Designing an antibody Fv against a serine/threonine protein kinase

The target is a serine/threonine protein kinase, possibly just one domain of it: MQEEKKKIVDIKELGLSGGDFNLPLLSQLAGKEIVIREIRFGEGKFGKYAVVKLDSGEEYRTTSEVIMKQLEKMQQVLQDSMVKARVKKVRNYYILD

The starting Fv, with VH and VL each numbered sequentially: VH: QVQLQESGAELVRPGASVKLSCKASGYTSTNDAINWVKQRPGQGLEWIGNIFIWTRYINYNQKFKDKATLTVDKSSNTAYIQLSSPTSEDSAVYYCTRKSNSIDYWGQGTTLTVSA VL: DIQLTQSPALMSASPGEKVTMTCSASSSVPHIYWYQQKPRSSPKPWIYLTSNLASGVPARFSGSGSGTSYSLTISSMEAEDAATYYCQQSLLVPLTFGGGTKLELK

Backbone model:
């Protein structure tokens, strides 16, 4: 095992495009409490988005700017902890509460 | 394409610890959960727990927390389940599973037989 | 914990018959997964996110439902559809499966 040498990976093996569009929307969890394990951010043809990974292993995507700002602020906490939150609809927007 | 290859069938005596493996082929760019599922002969499916391959975080079904130990070797892309003090109730097929972009992948299963 | 109850536990259908089986959750979930399992084989992903057919699944299968009530339907039974079907939720840990519906060819 050579922990000091970086592995060379062909870009074709990464599957970088199209996959996130198959993910369900985070808004489908409205009213439900979730446990967030990890987040990642991406940018697609239609702009910026985020992906939330639950402790169950399920992934959900969102384009809500409100939620994405909340996710950015919790990145540090997610390094060592999971975040419990409820997906809540407030008028015309979704938030994590 | 992600494929999951599980270790071969095991025959063990009661009390002899056993470790089953699940090797993922192909590269993945995400910290996916590897799940372990138990199925006794003629019975349904029971979720044992999951382990996240990059961070090694583990969730156990409370029923199995004193029976199963989940680990992963990131360098070989292999997940393991170790069963302590096996009894006849542990005789089952053990599956590993992985979801990637809502696509679900299952290993072929490992049959464990605990002899009387 | 979210418990899934499948009904019926056992059913039979003749070729050409419509088949419907159900999966009830003890609390609301956003979607359900379905698996088909034949004897001596691993479970096969069948329907994901409630209504999407997995690769290779015949178009005669469909899934529907929301909240606590979900179903799998076969529009016209074929002999190869005889199997045990399981539902699963993946919203909350522990992940849970239903007890299964065994579908036999009459």
């Amino acid at each position: 095992m050579q922990e000091e040498k970086k592995k060379i990976v062909d870009i074709k093996e990464l599957g970088l495009s199209g996959g996130d569009f198959n993910l369900p929307l985070l808004s489908q969890l409205a009213g439900k409490e979730i446990v967030i394990r990890e987040i990642r951010f991406g940018e697609g043809k239609f702009g910026k988005y985020a992906v939330v990974k639950l402790d169950s292993g399920e992934e959900y995507r969102t384009t809500s700017e409100v939620i994405m700002k909340q996710l950015e602020k919790m990145q540090q906490v997610l390094q060592d902890s999971m975040v419990k939150a409820r997906v809540k609809k407030v008028r015309n927007y979704y938030i994590l509460d | 394409q992600v494929q999951l290859q599980e270790s071969g069938a095991e025959l063990v005596r009661p009390g002899a610890s056993v470790k089953l493996s699940c090797k993922a082929s192909g590269y993945t760019s995400t910290n996916d959960a590897i799940n372990w599922v138990k199925q006794r002969p003629g019975q349904g499916l029971e979720w044992i727990g999951n382990i996240f391959i990059w961070t090694r975080y583990i969730n156990y079904n409370q029923k199995f927390k004193d029976k199963a130990t989940l680990t992963v070797d990131k360098s070989s892309n292999t997940a393991y389940i170790q069963l302590s003090s096996p009894t006849s109730e542990d005789s089952a097929v053990y599956y590993c599973t992985r979801k990637s972009n809502s696509i679900d992948y299952w290993g072929q299963g490992t049959t464990l037989t605990v002899s009387a | 914990d979210i418990q899934l109850t499948q009904s019926p536990a056992l059913m039979s259908a003749s070729p050409g018959e419509k088949v419907t089986m159900t999966c009830s959750a003890s609390s609301s979930v956003p979607h359900i997964y379905w698996y088909q399992q034949k004897p001596r084989s691993s479970p096969k992903p069948w329907i994901y996110l409630t209504s999407n057919l997995a690769s290779g699944v015949p178009a005669r299968f469909s899934g529907s439902g929301s909240g606590t009530s979900y179903s799998l339907t076969i529009s016209s039974m074929e002999a190869e559809d005889a199997a045990t079907y399981y539902c699963q939720q993946s919203l909350l840990v522990p992940l849970t499966f239903g007890g299964g519906t065994k579908l036999e060819l009459k």

All structures and binding outcomes here come from computation, not experiment.

The first round changes S to N at VL position 28 in CDR-L1 and L to A at VL position 91 in CDR-L3. S28 grazes target K32, while L91 brushes target L29, K32, I34, L54 and S56. What is the net effect on binding? A predicted gain, and this becomes the working design. The pose shifts, and backbone hydrogen bonds link N28 to target K32 and A91 to target S56. A smaller side chain at 91 may let the loop settle closer, though this round cannot separate the substitutions.

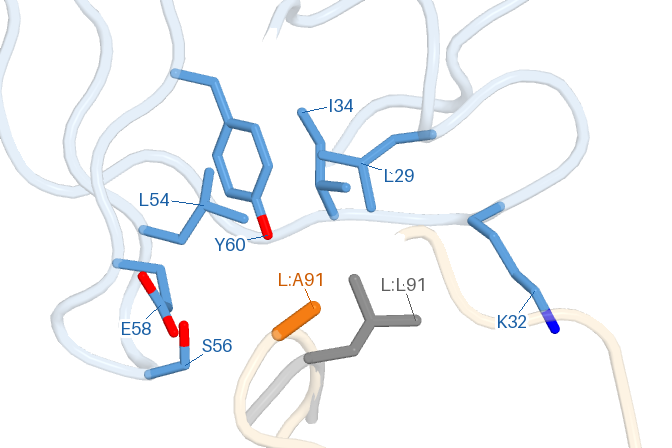
VL L to A at position 91 near target L29, K32, I34, L54 and S56, with the old side chain gray, the new one orange and target residues blue. Throughout, dashed lines are the polar contacts of just the one model drawn; only those that persist from model to model count as bonds in the text.

VH N31 in CDR-H1 hydrogen bonds to target E38 and, through backbone, to K53. Is N to Y at position 31 likely to make the binder stickier? No, it is predicted to be less sticky. The pose shifts and the tyrosine rests against target R40, without those bonds. The ring may be too bulky for this polar spot.

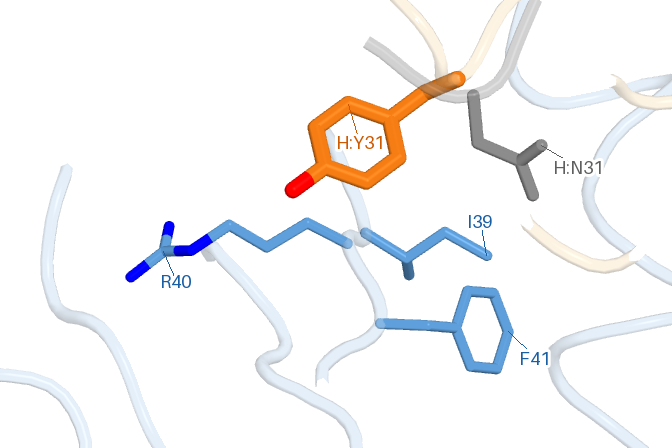
VH N to Y at position 31 beside target I39, R40 and F41, with the old binder overlaid on the new pose.

VH Y57 in CDR-H2 lies against target R37 and M82. Would Y to I at position 57 be an upgrade? No, a predicted downgrade. The binder shifts and isoleucine meets target E72 instead. A flat ring probably suits the long arginine and methionine side chains better.

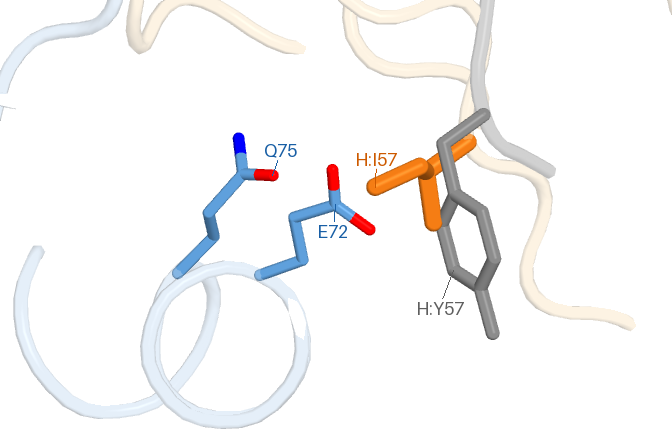
VH Y to I at position 57 near target E72 and Q75, with the old binder overlaid on the new pose.

VL Y33 in CDR-L1 now only skims target E58. What does Y to K at position 33 do to binding? It brings a predicted gain and joins the working design. Lysine forms a salt bridge with that strand glutamate, plausibly replacing a marginal contact with complementary charge. VH Y27 and T55 also pick up contacts with target V9 and R37, respectively.

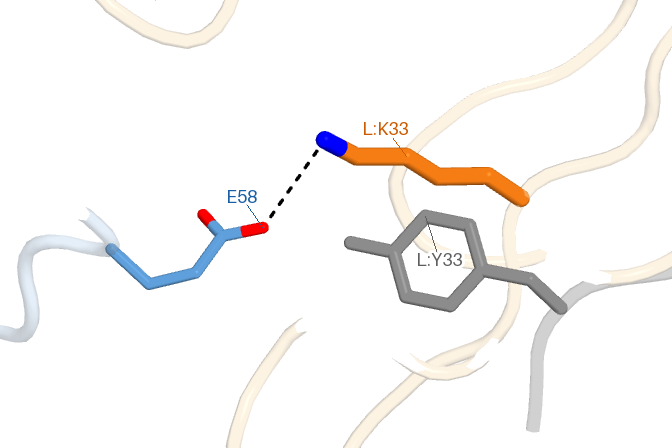
VL Y to K at position 33 beside target E58.

VH Y27 in CDR-H1 leans on target V9 and L14, and VL P30 in CDR-L1 on target Q28, L29 and Y60. Are Y to I at VH position 27 and P to Q at VL position 30 likely to tighten binding? No, it is predicted to be far weaker. In a different pose, I27 has no lasting contact and Q30 hydrogen bonds to target S81. Either substitution could be responsible, as both disturb hydrophobic packing.

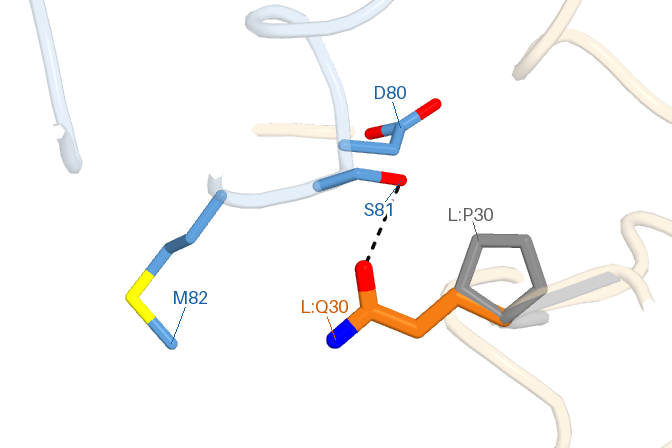
VL P to Q at position 30 near target D80, S81 and M82, with the old binder overlaid on the new pose.

VL N28 makes a backbone hydrogen bond with target K32. Suppose it reverts, N to S at position 28: is that an upgrade? The prediction is a wash, and N28 stays. Serine makes the same bond, suggesting that the first round's gain owes more to VL A91.

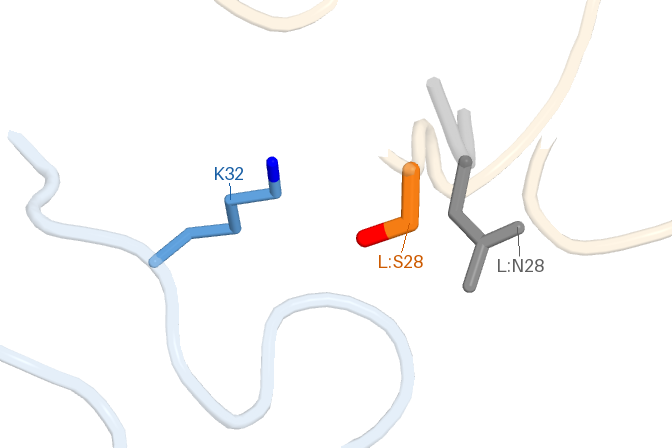
VL N to S at position 28 beside target K32.

VL H31 in CDR-L1 sits against target P24 and Y60 and hydrogen bonds to the latter. What is the net effect of H to Y at position 31? A large predicted loss. The Fv docks differently, with tyrosine touching and hydrogen bonding to target D80. The larger ring may not fit where histidine does.

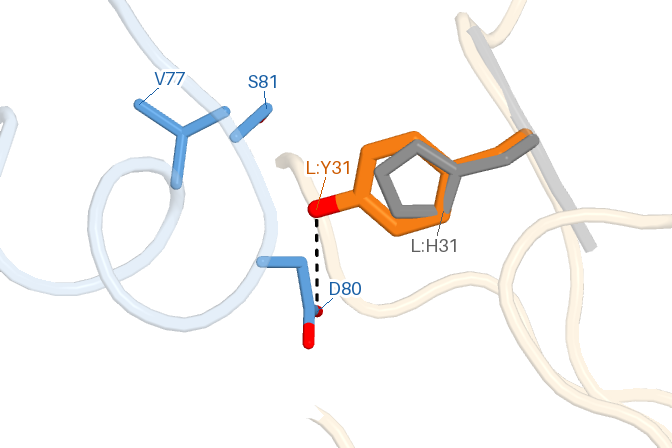
VL H to Y at position 31 near target V77, D80 and S81, with the old binder overlaid on the new pose.

VH F52 in CDR-H2 covers target R37, D55 and G57. Is F to T at position 52 likely to make the binder stickier? No, predicted binding is about unchanged, and F52 stays. Threonine keeps only the R37 contact. VH T55 and N59 lose their hydrogen bonds, but VH D32 gains a salt bridge to target K53 and VH Y57 a bond to the target D80 backbone, which may compensate.

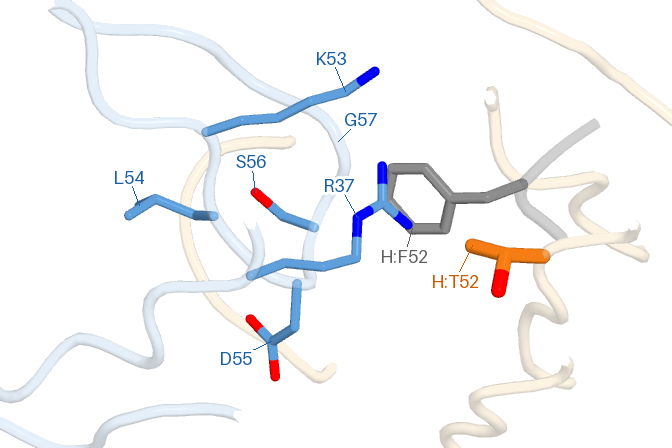
VH F to T at position 52 near target R37 and residues K53 to G57.

Back at VL H31, with its hold on target P24 and Y60, would H to K at position 31 be an upgrade? No, a large predicted downgrade. The pose changes, and lysine scarcely reaches target D80. Taken with the tyrosine result, this suggests the site needs histidine's compact, hydrogen-bonding ring.

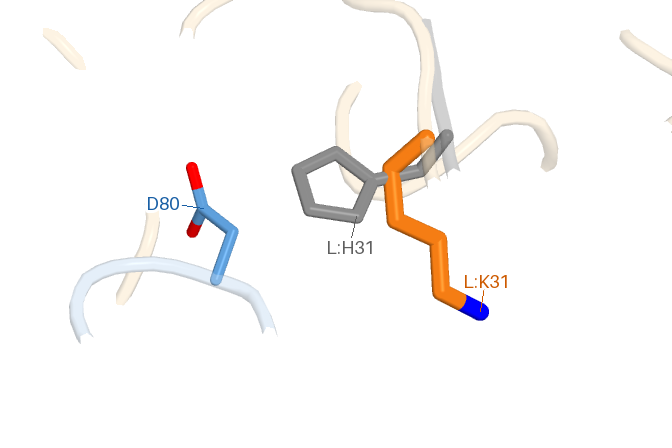
VL H to K at position 31 near target D80, with the old binder overlaid on the new pose.

VH Y27 contacts target V9 and L14, and VL L92 in CDR-L3 lies along target K32. What comes of Y to P at VH position 27 with L to E at VL position 92? A large predicted loss. The binder adopts another pose, where neither new residue holds a contact. Glutamate might seem a natural partner for K32, but no salt bridge appears. Lost packing at either site could explain the result.

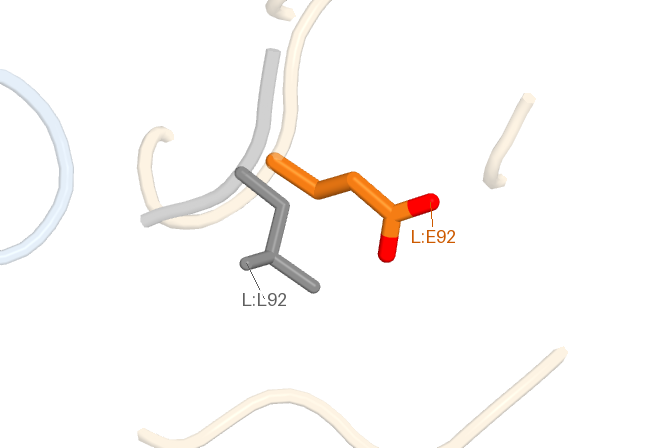
VL L to E at position 92, with the old binder overlaid on the new pose and no target residue close enough to draw.

VH N101 in CDR-H3 hydrogen bonds to the backbone of target L14. Is N to G at position 101 likely to strengthen binding? No, little change is predicted, and N101 stays. Glycine merely grazes target E59, so the lost bond seems dispensable.

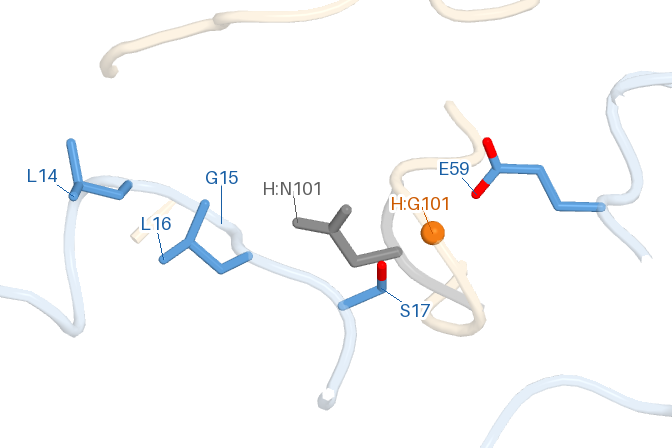
VH N to G at position 101 near target L14, G15, L16, S17 and E59.

VH N59 in CDR-H2 hydrogen bonds to the backbone of target D55. Would N to D at position 59 be an upgrade when paired with N to G at VH position 101, which again removes the bond to target L14? No, a large predicted downgrade. In a different pose, D59 just brushes target Q76 and G101 has no stable partner. Since G101 alone is tolerated, suspicion falls on the aspartate, which cannot donate a side-chain hydrogen bond and may repel target D55.

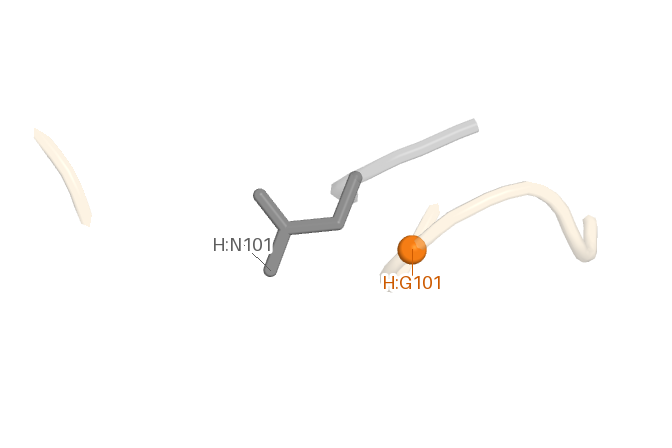
VH N to G at position 101, with the old binder overlaid on the new pose and no target residue close enough to draw.

VL S90 in CDR-L3 nestles against target E58, hydrogen bonding to it and, through backbone, to S56. What is the net effect of S to V at position 90? A large predicted loss. Valine keeps the packing and the backbone bond but loses the bond to E58, and VH Y27 lets go of target V9 and L14. The glutamate probably needs a polar neighbor here.

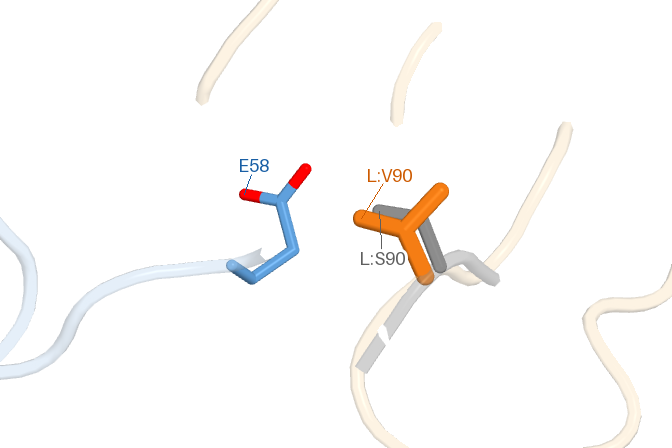
VL S to V at position 90 beside target E58.

VH N50 in CDR-H2 hydrogen bonds to the target D55 backbone, and VL L95 in CDR-L3 touches target S56. Are N to Y at VH position 50 and L to I at VL position 95 likely to make the binder stickier? No, far less sticky by prediction. Y50 keeps the bond and presses against target D55 and S56, but I95 loses its contact and VH F52 leaves target D55 and G57. Crowding around this target loop is plausible, though neither substitution is tested alone.

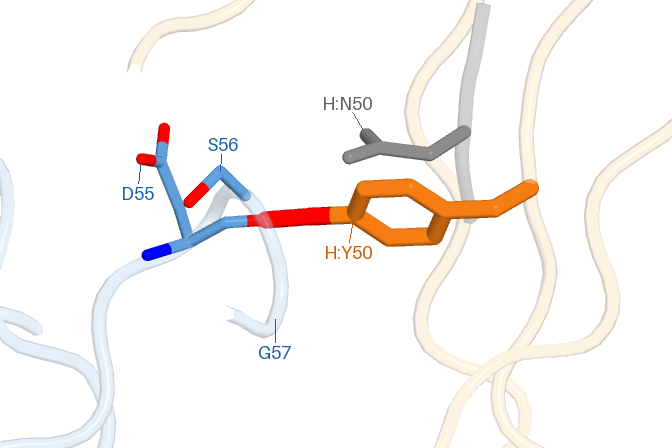
VH N to Y at position 50 beside target D55, S56 and G57.

VH T55 in CDR-H2 touches and hydrogen bonds to target R37. Would T to D at position 55 be an upgrade? Yes, a predicted upgrade, and it enters the working design. Aspartate forms a salt bridge with this strand arginine. The charge pairing apparently outweighs the loss of contact between VH Y27 and target V9.

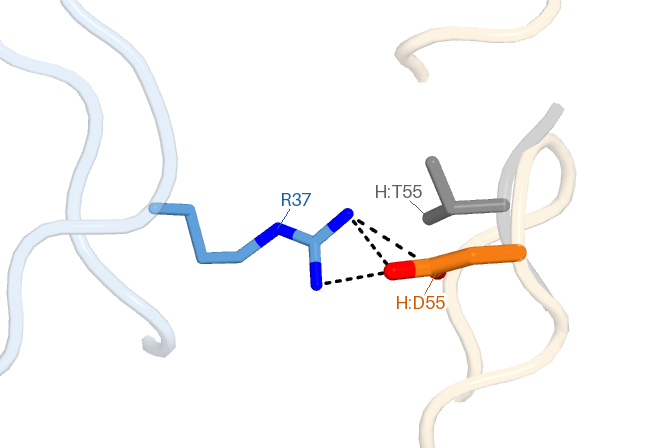
VH T to D at position 55 beside target R37.

VL P30 fits against target Y60 and the helix residues Q28 and L29. What does P to Y at position 30 do to binding? It causes a large predicted loss. Tyrosine reaches only Q28, and VL H31 loses target P24. Proline's compact ring may both fit this patch and position its neighbor, which would also be consistent with the earlier glutamine result.

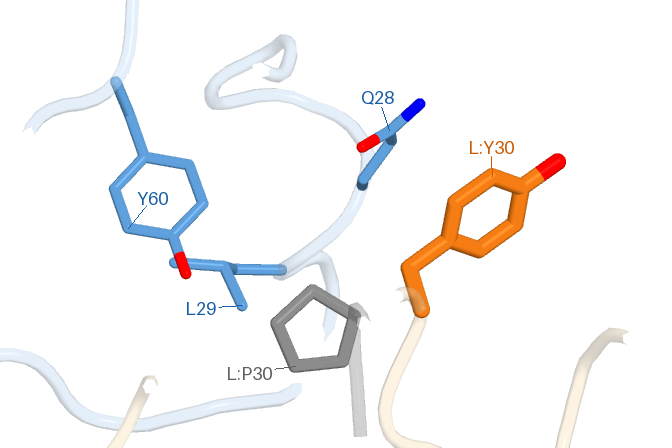
VL P to Y at position 30 near target Q28, L29 and Y60.

The best design overall carries VL N28, K33 and A91 and VH D55. It is predicted to bind far better than the starting Fv, with a confidently modelled interface: VH: QVQLQESGAELVRPGASVKLSCKASGYTSTNDAINWVKQRPGQGLEWIGNIFIWDRYINYNQKFKDKATLTVDKSSNTAYIQLSSPTSEDSAVYYCTRKSNSIDYWGQGTTLTVSA VL: DIQLTQSPALMSASPGEKVTMTCSASSNVPHIKWYQQKPRSSPKPWIYLTSNLASGVPARFSGSGSGTSYSLTISSMEAEDAATYYCQQSALVPLTFGGGTKLELK

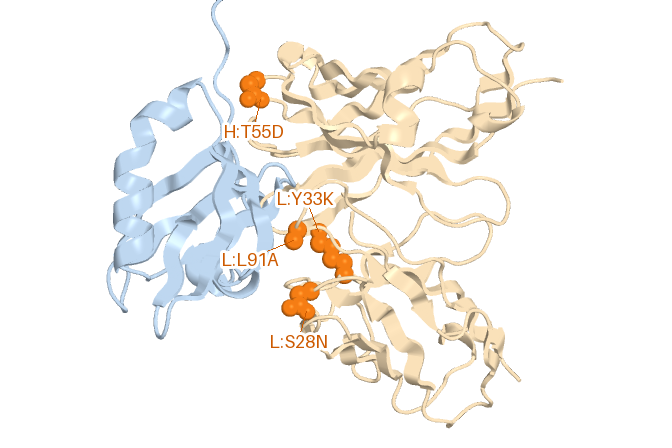
The final complex, with the target pale blue, the binder pale orange and side chains that differ from the start as orange spheres.

For this target, the predictions favor complementary charges at the strand residues: lysine at VL 33 for target E58, supported by VL S90 and VH K99, and aspartate at VH 55 for target R37. Around the target's D55 and S56 loop, they favor alanine at VL 91 and keeping the neutral hydrogen-bond donors VH N50 and N59. The patch formed by target P24, Q28, L29 and Y60 suits the compact rings of VL P30 and H31. VH N31 and Y57 are worth keeping, as is possibly VH Y27, which is never changed alone. VL 28, VH 52 and VH 101 each tolerate the smaller residue tried. The predictions argue against bulky rings at VL 30, VL 31 or VH 31, lysine at VL 31, a nonpolar residue at VL 90 and, probably, negative charge at VH 59.